The binder in this exercise covers an exposed strand of its target, the loops beyond that strand, and a neighbouring helix that mixes hydrophobic and charged side chains. The target is a haloacid dehalogenase-like family hydrolase from Pseudomonas amygdali, possibly just one domain of it. All structures and outcomes here come from computation, and none from measurement.

Target sequence: MSIKNAVRGSVRMSHVQAVIFDAFGTIIRIENARHPFRQLLKLGIAQGRRPRSDDASALMSHPWSLAQAADHFGIDVPPTELARIESELDAELAGVQPFTDALSCIEALQARGLKVAVCSNLARPYGAAVKRIFPGLESYGFSYEIGTLKPDRRISTMQC

Starting minibinder, 67 residues: MTFDPNKVVVIEPVNGDNQFDDDDDDDRLKVRIISENESGDVKFVDVDRRVLKDVDKLLEPIEKLKQ

The binder's first strand pairs with the target's Ala18 to Asp22, a long loop follows, and two helices lie along the target from Asp101 to Arg112. Each mutant is built on the current lead, initially the starting design, and compared with it. Residues belong to the binder unless assigned to the target.

Problem. Val9, in the first strand, makes backbone hydrogen bonds with target Ala18 and Ile20, while Pro61, in the second helix, has no lasting contact. What do Val9Ala and Pro61Glu do?

Solution. Predicted binding is stronger, and both substitutions enter the current lead. Ala9 keeps the backbone bonds, Glu61 makes no contact, and Leu52 now reaches target Phe21. Removing a proline may steady the helix, but neither substitution is tested alone.

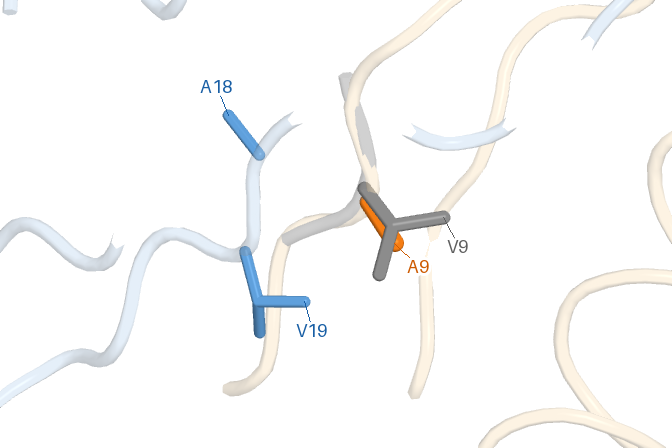
Val9Ala beside target Ala18 and Val19, with the old side chain gray, the new one orange and the target's residues blue. Dashes in these pictures mark polar contacts in a single prediction; the text follows the consensus of the predictions, so the two can differ.

Problem. Terminal Met1 touches target Glu138, strand residue Ile11 meets target Val19 and Phe21, and Lys53, in the first helix, meets target Asp101. How do Met1Leu, Ile11Val and Lys53Arg fare?

Solution. The predicted effect is neutral. Leu1 keeps its contact and Arg53 only grazes its partner. Val11 loses target Val19 but retains its backbone bonds, which may matter more.

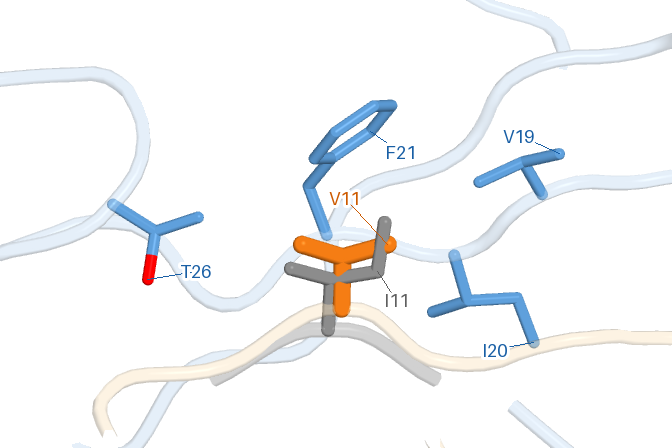
Ile11Val with target Val19, Ile20 and Phe21.

Problem. Strand residue Val8 rests on target Ile20. Arg49, in the first helix, forms a salt bridge with target Asp101 and hydrogen-bonds to the backbone of target Thr26. What follows from Val8Met and Arg49Leu?

Solution. Predicted binding holds level. Leu49 gives up both polar links, but Met8 adds target Ala18 and Ile155, and Arg28 takes over the backbone bond. These gains may offset the loss.

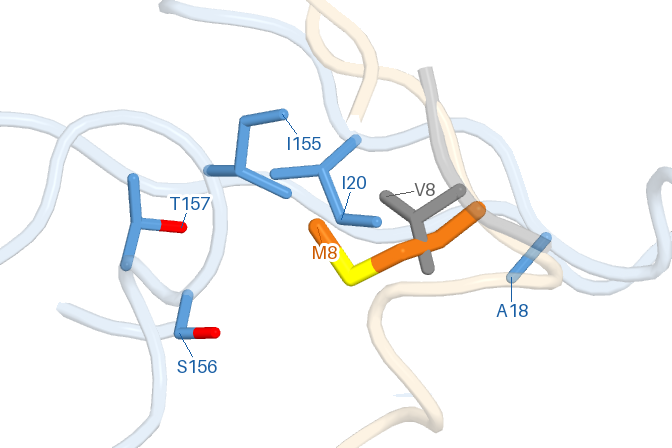
Val8Met among target Ala18, Ile20 and Ile155.

Problem. Loop residue Asn18 touches target Met60, and Asp56, in the second helix, pairs with target Arg112. What happens with Asn18Thr and Asp56Phe?

Solution. The modelled interface neither improves nor deteriorates. Thr18 merely brushes target Phe24, and Phe56 lies against the arginine, where an aromatic ring can plausibly replace a salt bridge.

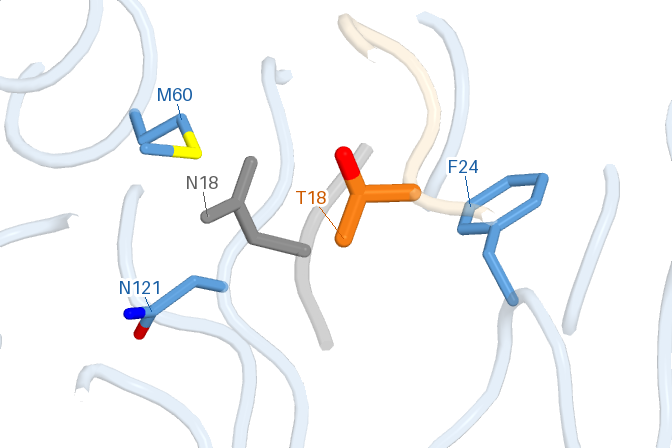
Asn18Thr near target Phe24, Met60 and Asn121.

Problem. Next to Arg49 and its polar links, Leu52 nestles among target Phe21, Asp101, Ala102 and Cys105. What do Arg49Trp and Leu52Thr do to this helix's fit?

Solution. The mutant is predicted to bind worse. Trp49 touches target Asp101 without a salt bridge, and Thr52 retains only target Cys105. Since Arg49 has been replaced before without a net cost, suspicion falls on the small, polar threonine, though the bulky tryptophan may contribute.

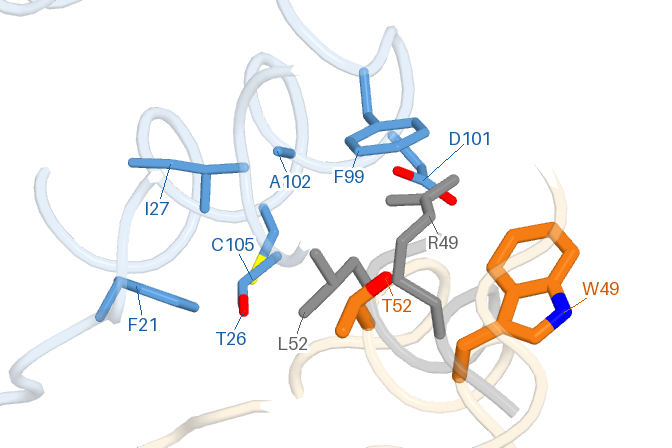
Arg49Trp and Leu52Thr with target Phe21, Asp101 and Cys105.

Problem. Near the amino terminus, Met1 touches target Glu138, Thr2 touches target Met158, and Lys7 lies along target His15 and Gln17. How do Met1Leu, Thr2Asn and Lys7Arg compare?

Solution. Predicted binding is essentially unchanged. Leu1 adds target Cys160, Asn2 makes only glancing contact, and Arg7 conservatively reproduces the lysine's contacts, including its backbone bonds.

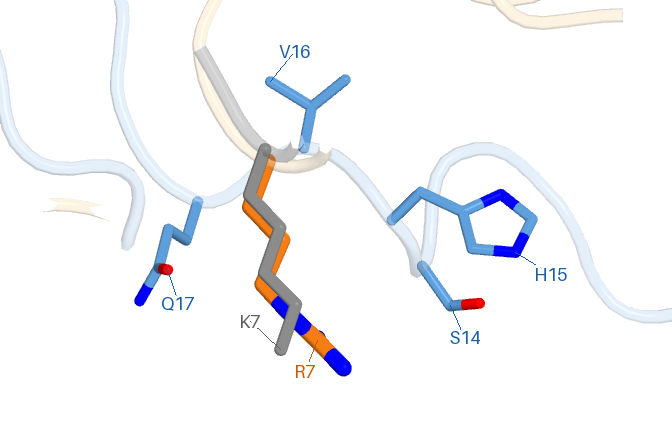
Lys7Arg beside target His15 and Gln17.

Problem. In the long loop, Gln19 meets target Leu122, Ala123 and Tyr126, and Asp22 forms a salt bridge with target Arg38. Glu38, in a later loop, has no partner. What comes of Gln19Lys, Asp22Glu and Glu38Asn?

Solution. There is no appreciable predicted effect. None of the new residues holds a contact, which suggests that the lost loop interactions contribute little.

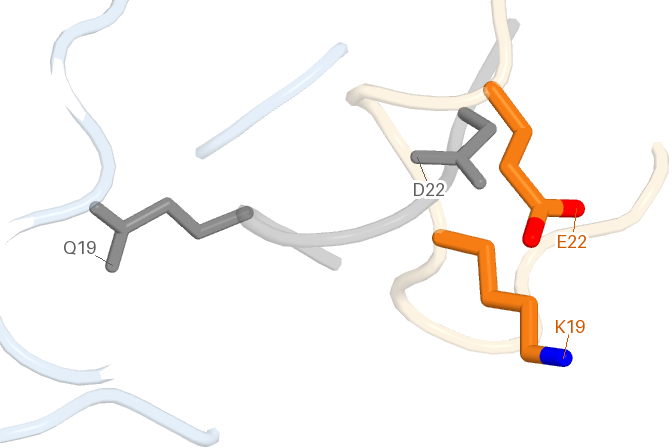
Gln19Lys and Asp22Glu, with the old binder overlaid on the new pose.

Problem. Val8 rests on target Ile20, Ala9 pairs through its backbone, and Gln19 meets target Leu122 and Tyr126. What about Val8Thr, Ala9Val and Gln19Pro?

Solution. The mutant is predicted to bind much like the current lead. Thr8 adds target Ala18, Val9 adds target Val19, and Pro19 moves to target Met60. The strand pairing survives, so alanine seems inessential at position 9.

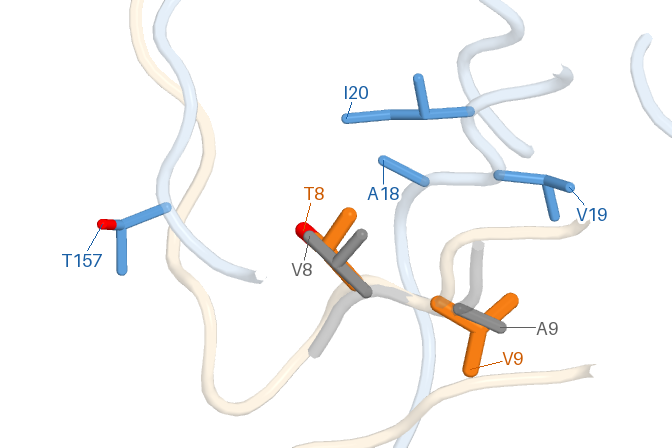
Val8Thr and Ala9Val along target Ala18, Val19 and Ile20.

Problem. Strand residue Val10 grazes target Ile20. In the second helix, Leu58 grazes target Cys105 and Lys66 touches target Val16. What results from Val10Lys, Leu58Gln and Lys66Glu?

Solution. Predicted binding is far weaker. All the new side chains are out of contact, and the binder settles differently. Such light original contacts hardly explain this, but Val10 and Leu58 may support the binder's own hydrophobic core, where polar groups would be disruptive.

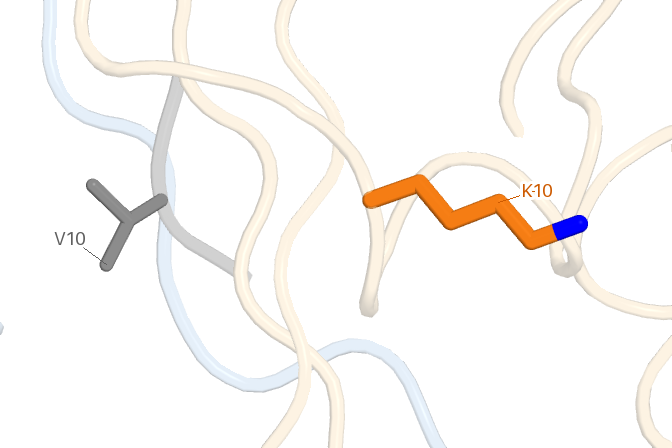
Val10Lys, with the old binder overlaid on the new pose.

Problem. Leu52 sits against target Phe21, Ala102 and Cys105, and Lys53 against target Asp101. What is the effect of Leu52Arg and Lys53Glu?

Solution. The pair is predicted to impair binding. Arg52 gains a salt bridge with target Asp101 but loses target Phe21 and Ala102, while Glu53 puts acid beside acid. Lost hydrophobic packing and charge repulsion are both plausible causes.

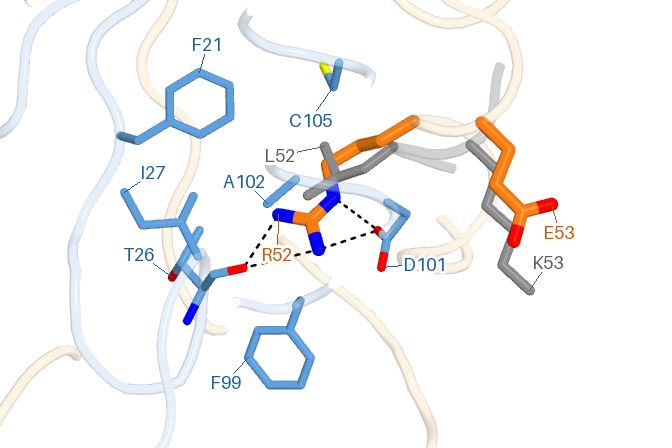
Leu52Arg and Lys53Glu with target Phe21, Asp101 and Ala102.

Problem. Loop residue Asn6 skims target His15, and Gln19 hydrogen-bonds to the backbone of target Ala123. What do Asn6Lys and Gln19Pro bring?

Solution. Predicted binding stays where it is. Lys6 remains peripheral and Pro19 just brushes target Ile30, so the glutamine's hydrogen bond again looks dispensable.

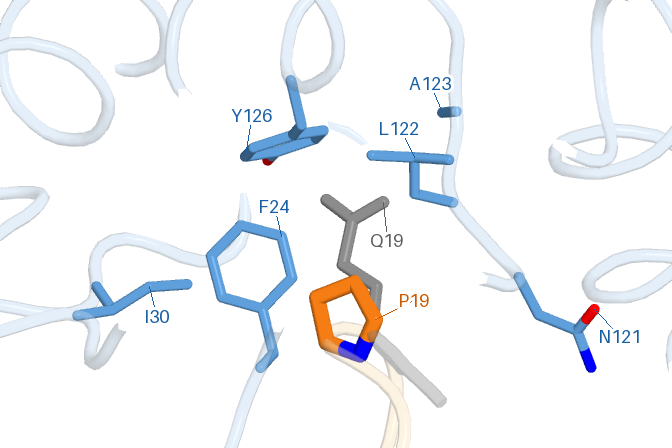
Gln19Pro near target Ile30, Leu122 and Tyr126.

Problem. Asn18 touches target Met60, Gln19 meets target Leu122 and Tyr126, and Leu58 grazes target Cys105. How do Asn18Leu, Gln19Leu and Leu58Met perform?

Solution. The predicted effect is negligible. Leu18 finds target Phe24, Leu19 finds target Leu59 and Met60, and Met58 settles against the cysteine. The loop seems simply to trade partners, while methionine keeps position 58 hydrophobic.

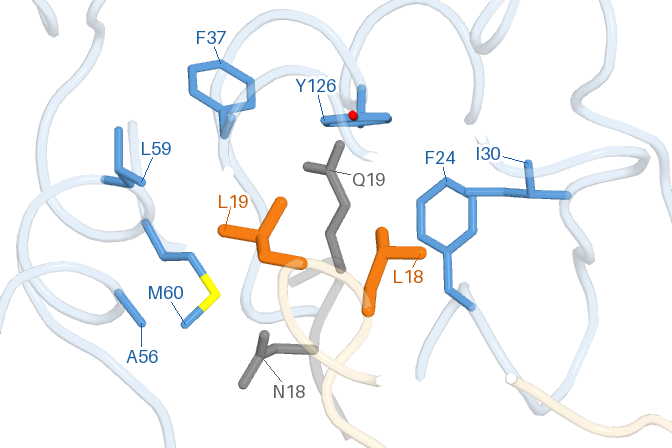
Asn18Leu and Gln19Leu near target Phe24, Leu59 and Met60, with the old binder overlaid.

Problem. Phe3, in the terminal loop, lies on target Ala18, Lys115 and Cys160. Leu52 occupies its patch at target Phe21, and Asp56 pairs with target Arg112. What do Phe3Leu, Leu52Ile and Asp56Asn change?

Solution. Predicted binding is comparable. Leu3 sits more loosely, Asn56 hydrogen-bonds to the arginine, and Ile52 keeps all the leucine's partners, probably because it matches in size and hydrophobicity.

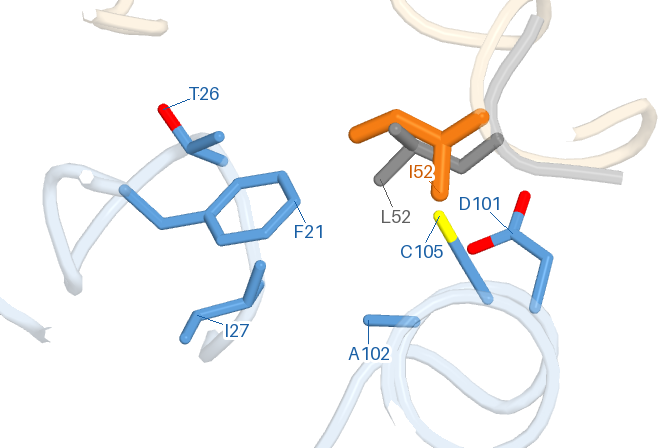
Leu52Ile against target Phe21, Ala102 and Cys105.

Problem. Phe3 lies on target Ala18, Lys115 and Cys160, while Leu58 and Glu63, in the second helix, graze target Cys105 and Ser14 respectively. What follows from Phe3Tyr, Leu58His and Glu63His?

Solution. The modelled interface deteriorates sharply, and the binder is repositioned. Tyr3 hydrogen-bonds to target Glu138, His58 meets target Ile3, and His63 meets target His15. A polar residue at 58 again accompanies a large predicted loss, suggesting a structural role, though that substitution is never isolated.

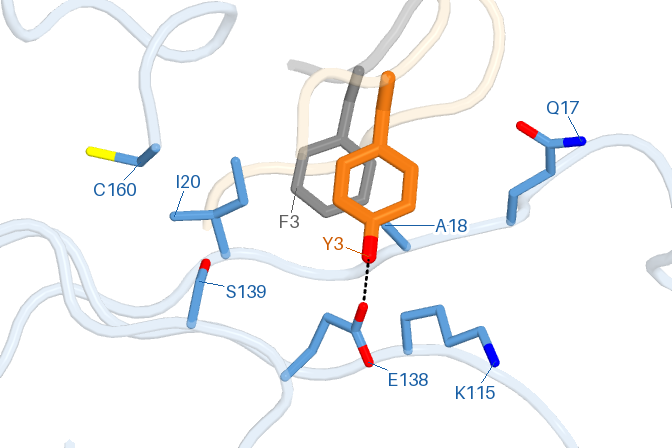
Phe3Tyr with target Ala18, Lys115 and Glu138.

Problem. Val10 grazes target Ile20, and Gln19 meets target Leu122 and Tyr126. What happens with Val10Ile and Gln19Leu?

Solution. The mutant is predicted to bind neither better nor worse. Ile10 rests more fully on target Ile20, and Leu19 turns to target Phe24. Isoleucine presumably preserves valine's branched, hydrophobic fit in the strand.

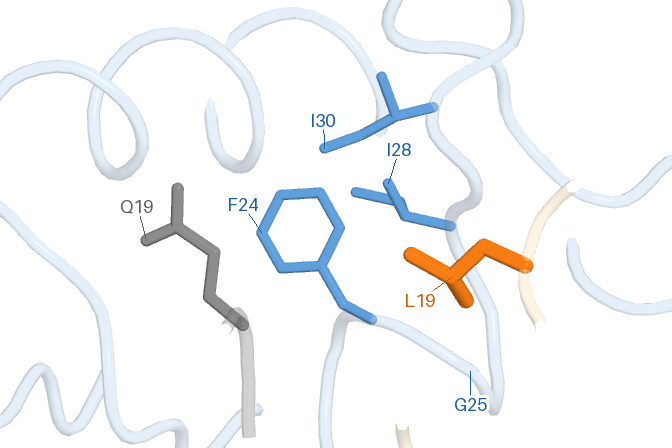
Gln19Leu near target Phe24 and Ile30, with the old binder overlaid.

Problem. In the long loop, Asp17 skims target Asp22 and Lys150, and Asp26 has no partner. Asp56 pairs with target Arg112. What do Asp17Tyr, Asp26Glu and Asp56Phe do?

Solution. Together they are predicted to improve binding, and all join the current lead. Tyr17 lies on target Phe24 and Gly25, Glu26 reaches target Phe99, and Phe56 covers the arginine. Glu12 also gains a salt bridge with target Lys150. Asp56Phe appeared earlier in a neutral mutant, so the loop substitutions are likelier contributors, perhaps by exchanging an acid near target Asp22 for aromatic packing.

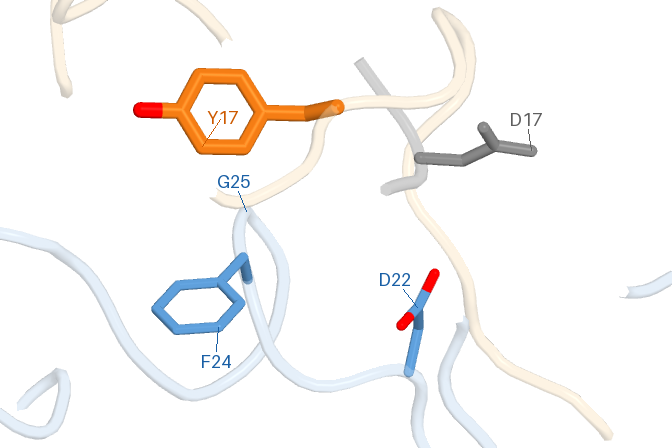
Asp17Tyr beside target Asp22, Phe24 and Gly25.

Problem. Val8 rests on target Ile20, and Lys57, in the second helix, makes no lasting contact. How do Val8Thr and Lys57Glu fare?

Solution. Predicted binding shows no real change. Thr8, shaped much like valine, keeps target Ile20 and adds target Ala18, while Glu57 stays clear of the target.

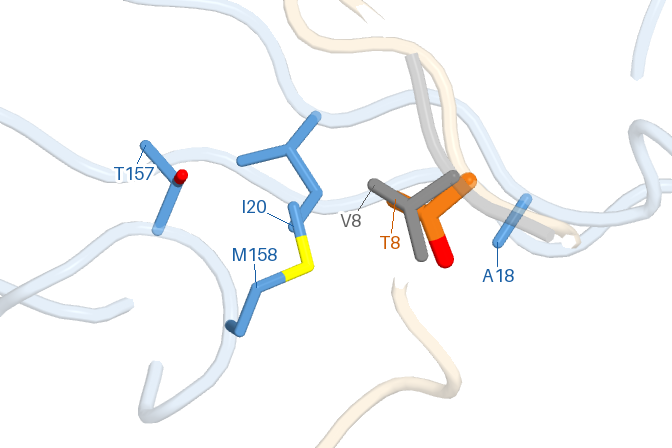
Val8Thr with target Ala18 and Ile20.

Problem. Strand residue Glu12 touches target Asp22 and pairs with target Lys150, while Lys53 meets target Asp101. What comes of Glu12Pro and Lys53Leu?

Solution. The predicted effect is strongly negative, and the binder cannot be placed reliably, so no new contacts can be read. Proline lacks a backbone amide hydrogen and may distort the strand, although losing either charge could also matter.

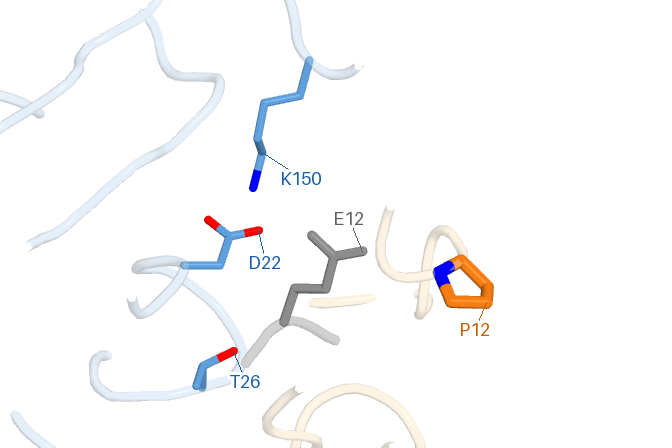
Glu12Pro overlaid on the earlier design's pose, near target Asp22, Thr26 and Lys150.

The best design overall carries Val9Ala, Pro61Glu, Asp17Tyr, Asp26Glu and Asp56Phe. It is predicted to bind better than the start, with a confidently modelled interface.

Final sequence: MTFDPNKVAVIEPVNGYNQFDDDDDEDRLKVRIISENESGDVKFVDVDRRVLKDVFKLLEEIEKLKQ

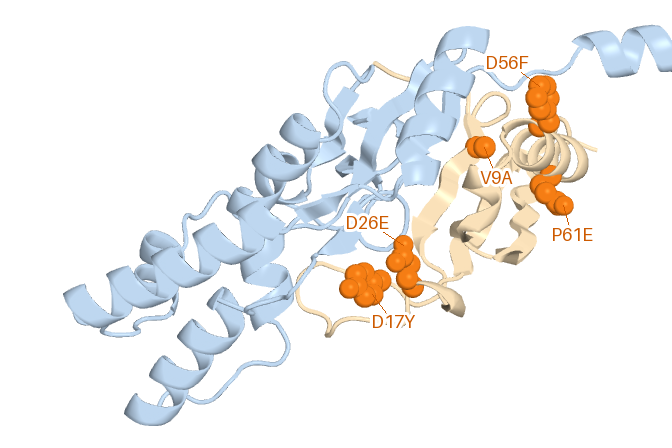
The final complex, with the target pale blue, the binder pale orange and the side chains that differ from the start as orange spheres.

What does this target want? The predictions favor an unbroken strand, with backbone bonds from positions 7, 9 and 11 to target Gln17 through Asp22, a branched hydrophobic residue at 10, and glutamate at 12 facing target Lys150. In the loop, they favor Tyr17 on target Phe24 together with Glu26 at target Phe99. Phe20, never varied, lies among target Phe37, Leu59 and Met60, while positions 18 and 19 are permissive.

In the helices, the predictions favor leucine or isoleucine at 52, leucine or methionine at 58, and basic residues near target Asp101, though Arg49 can be replaced. Position 56 accepts aspartate, asparagine or phenylalanine against target Arg112. The choices to avoid, each seen only alongside other substitutions, are polar residues at 10, 52 or 58, an acid at 53, and proline at 12.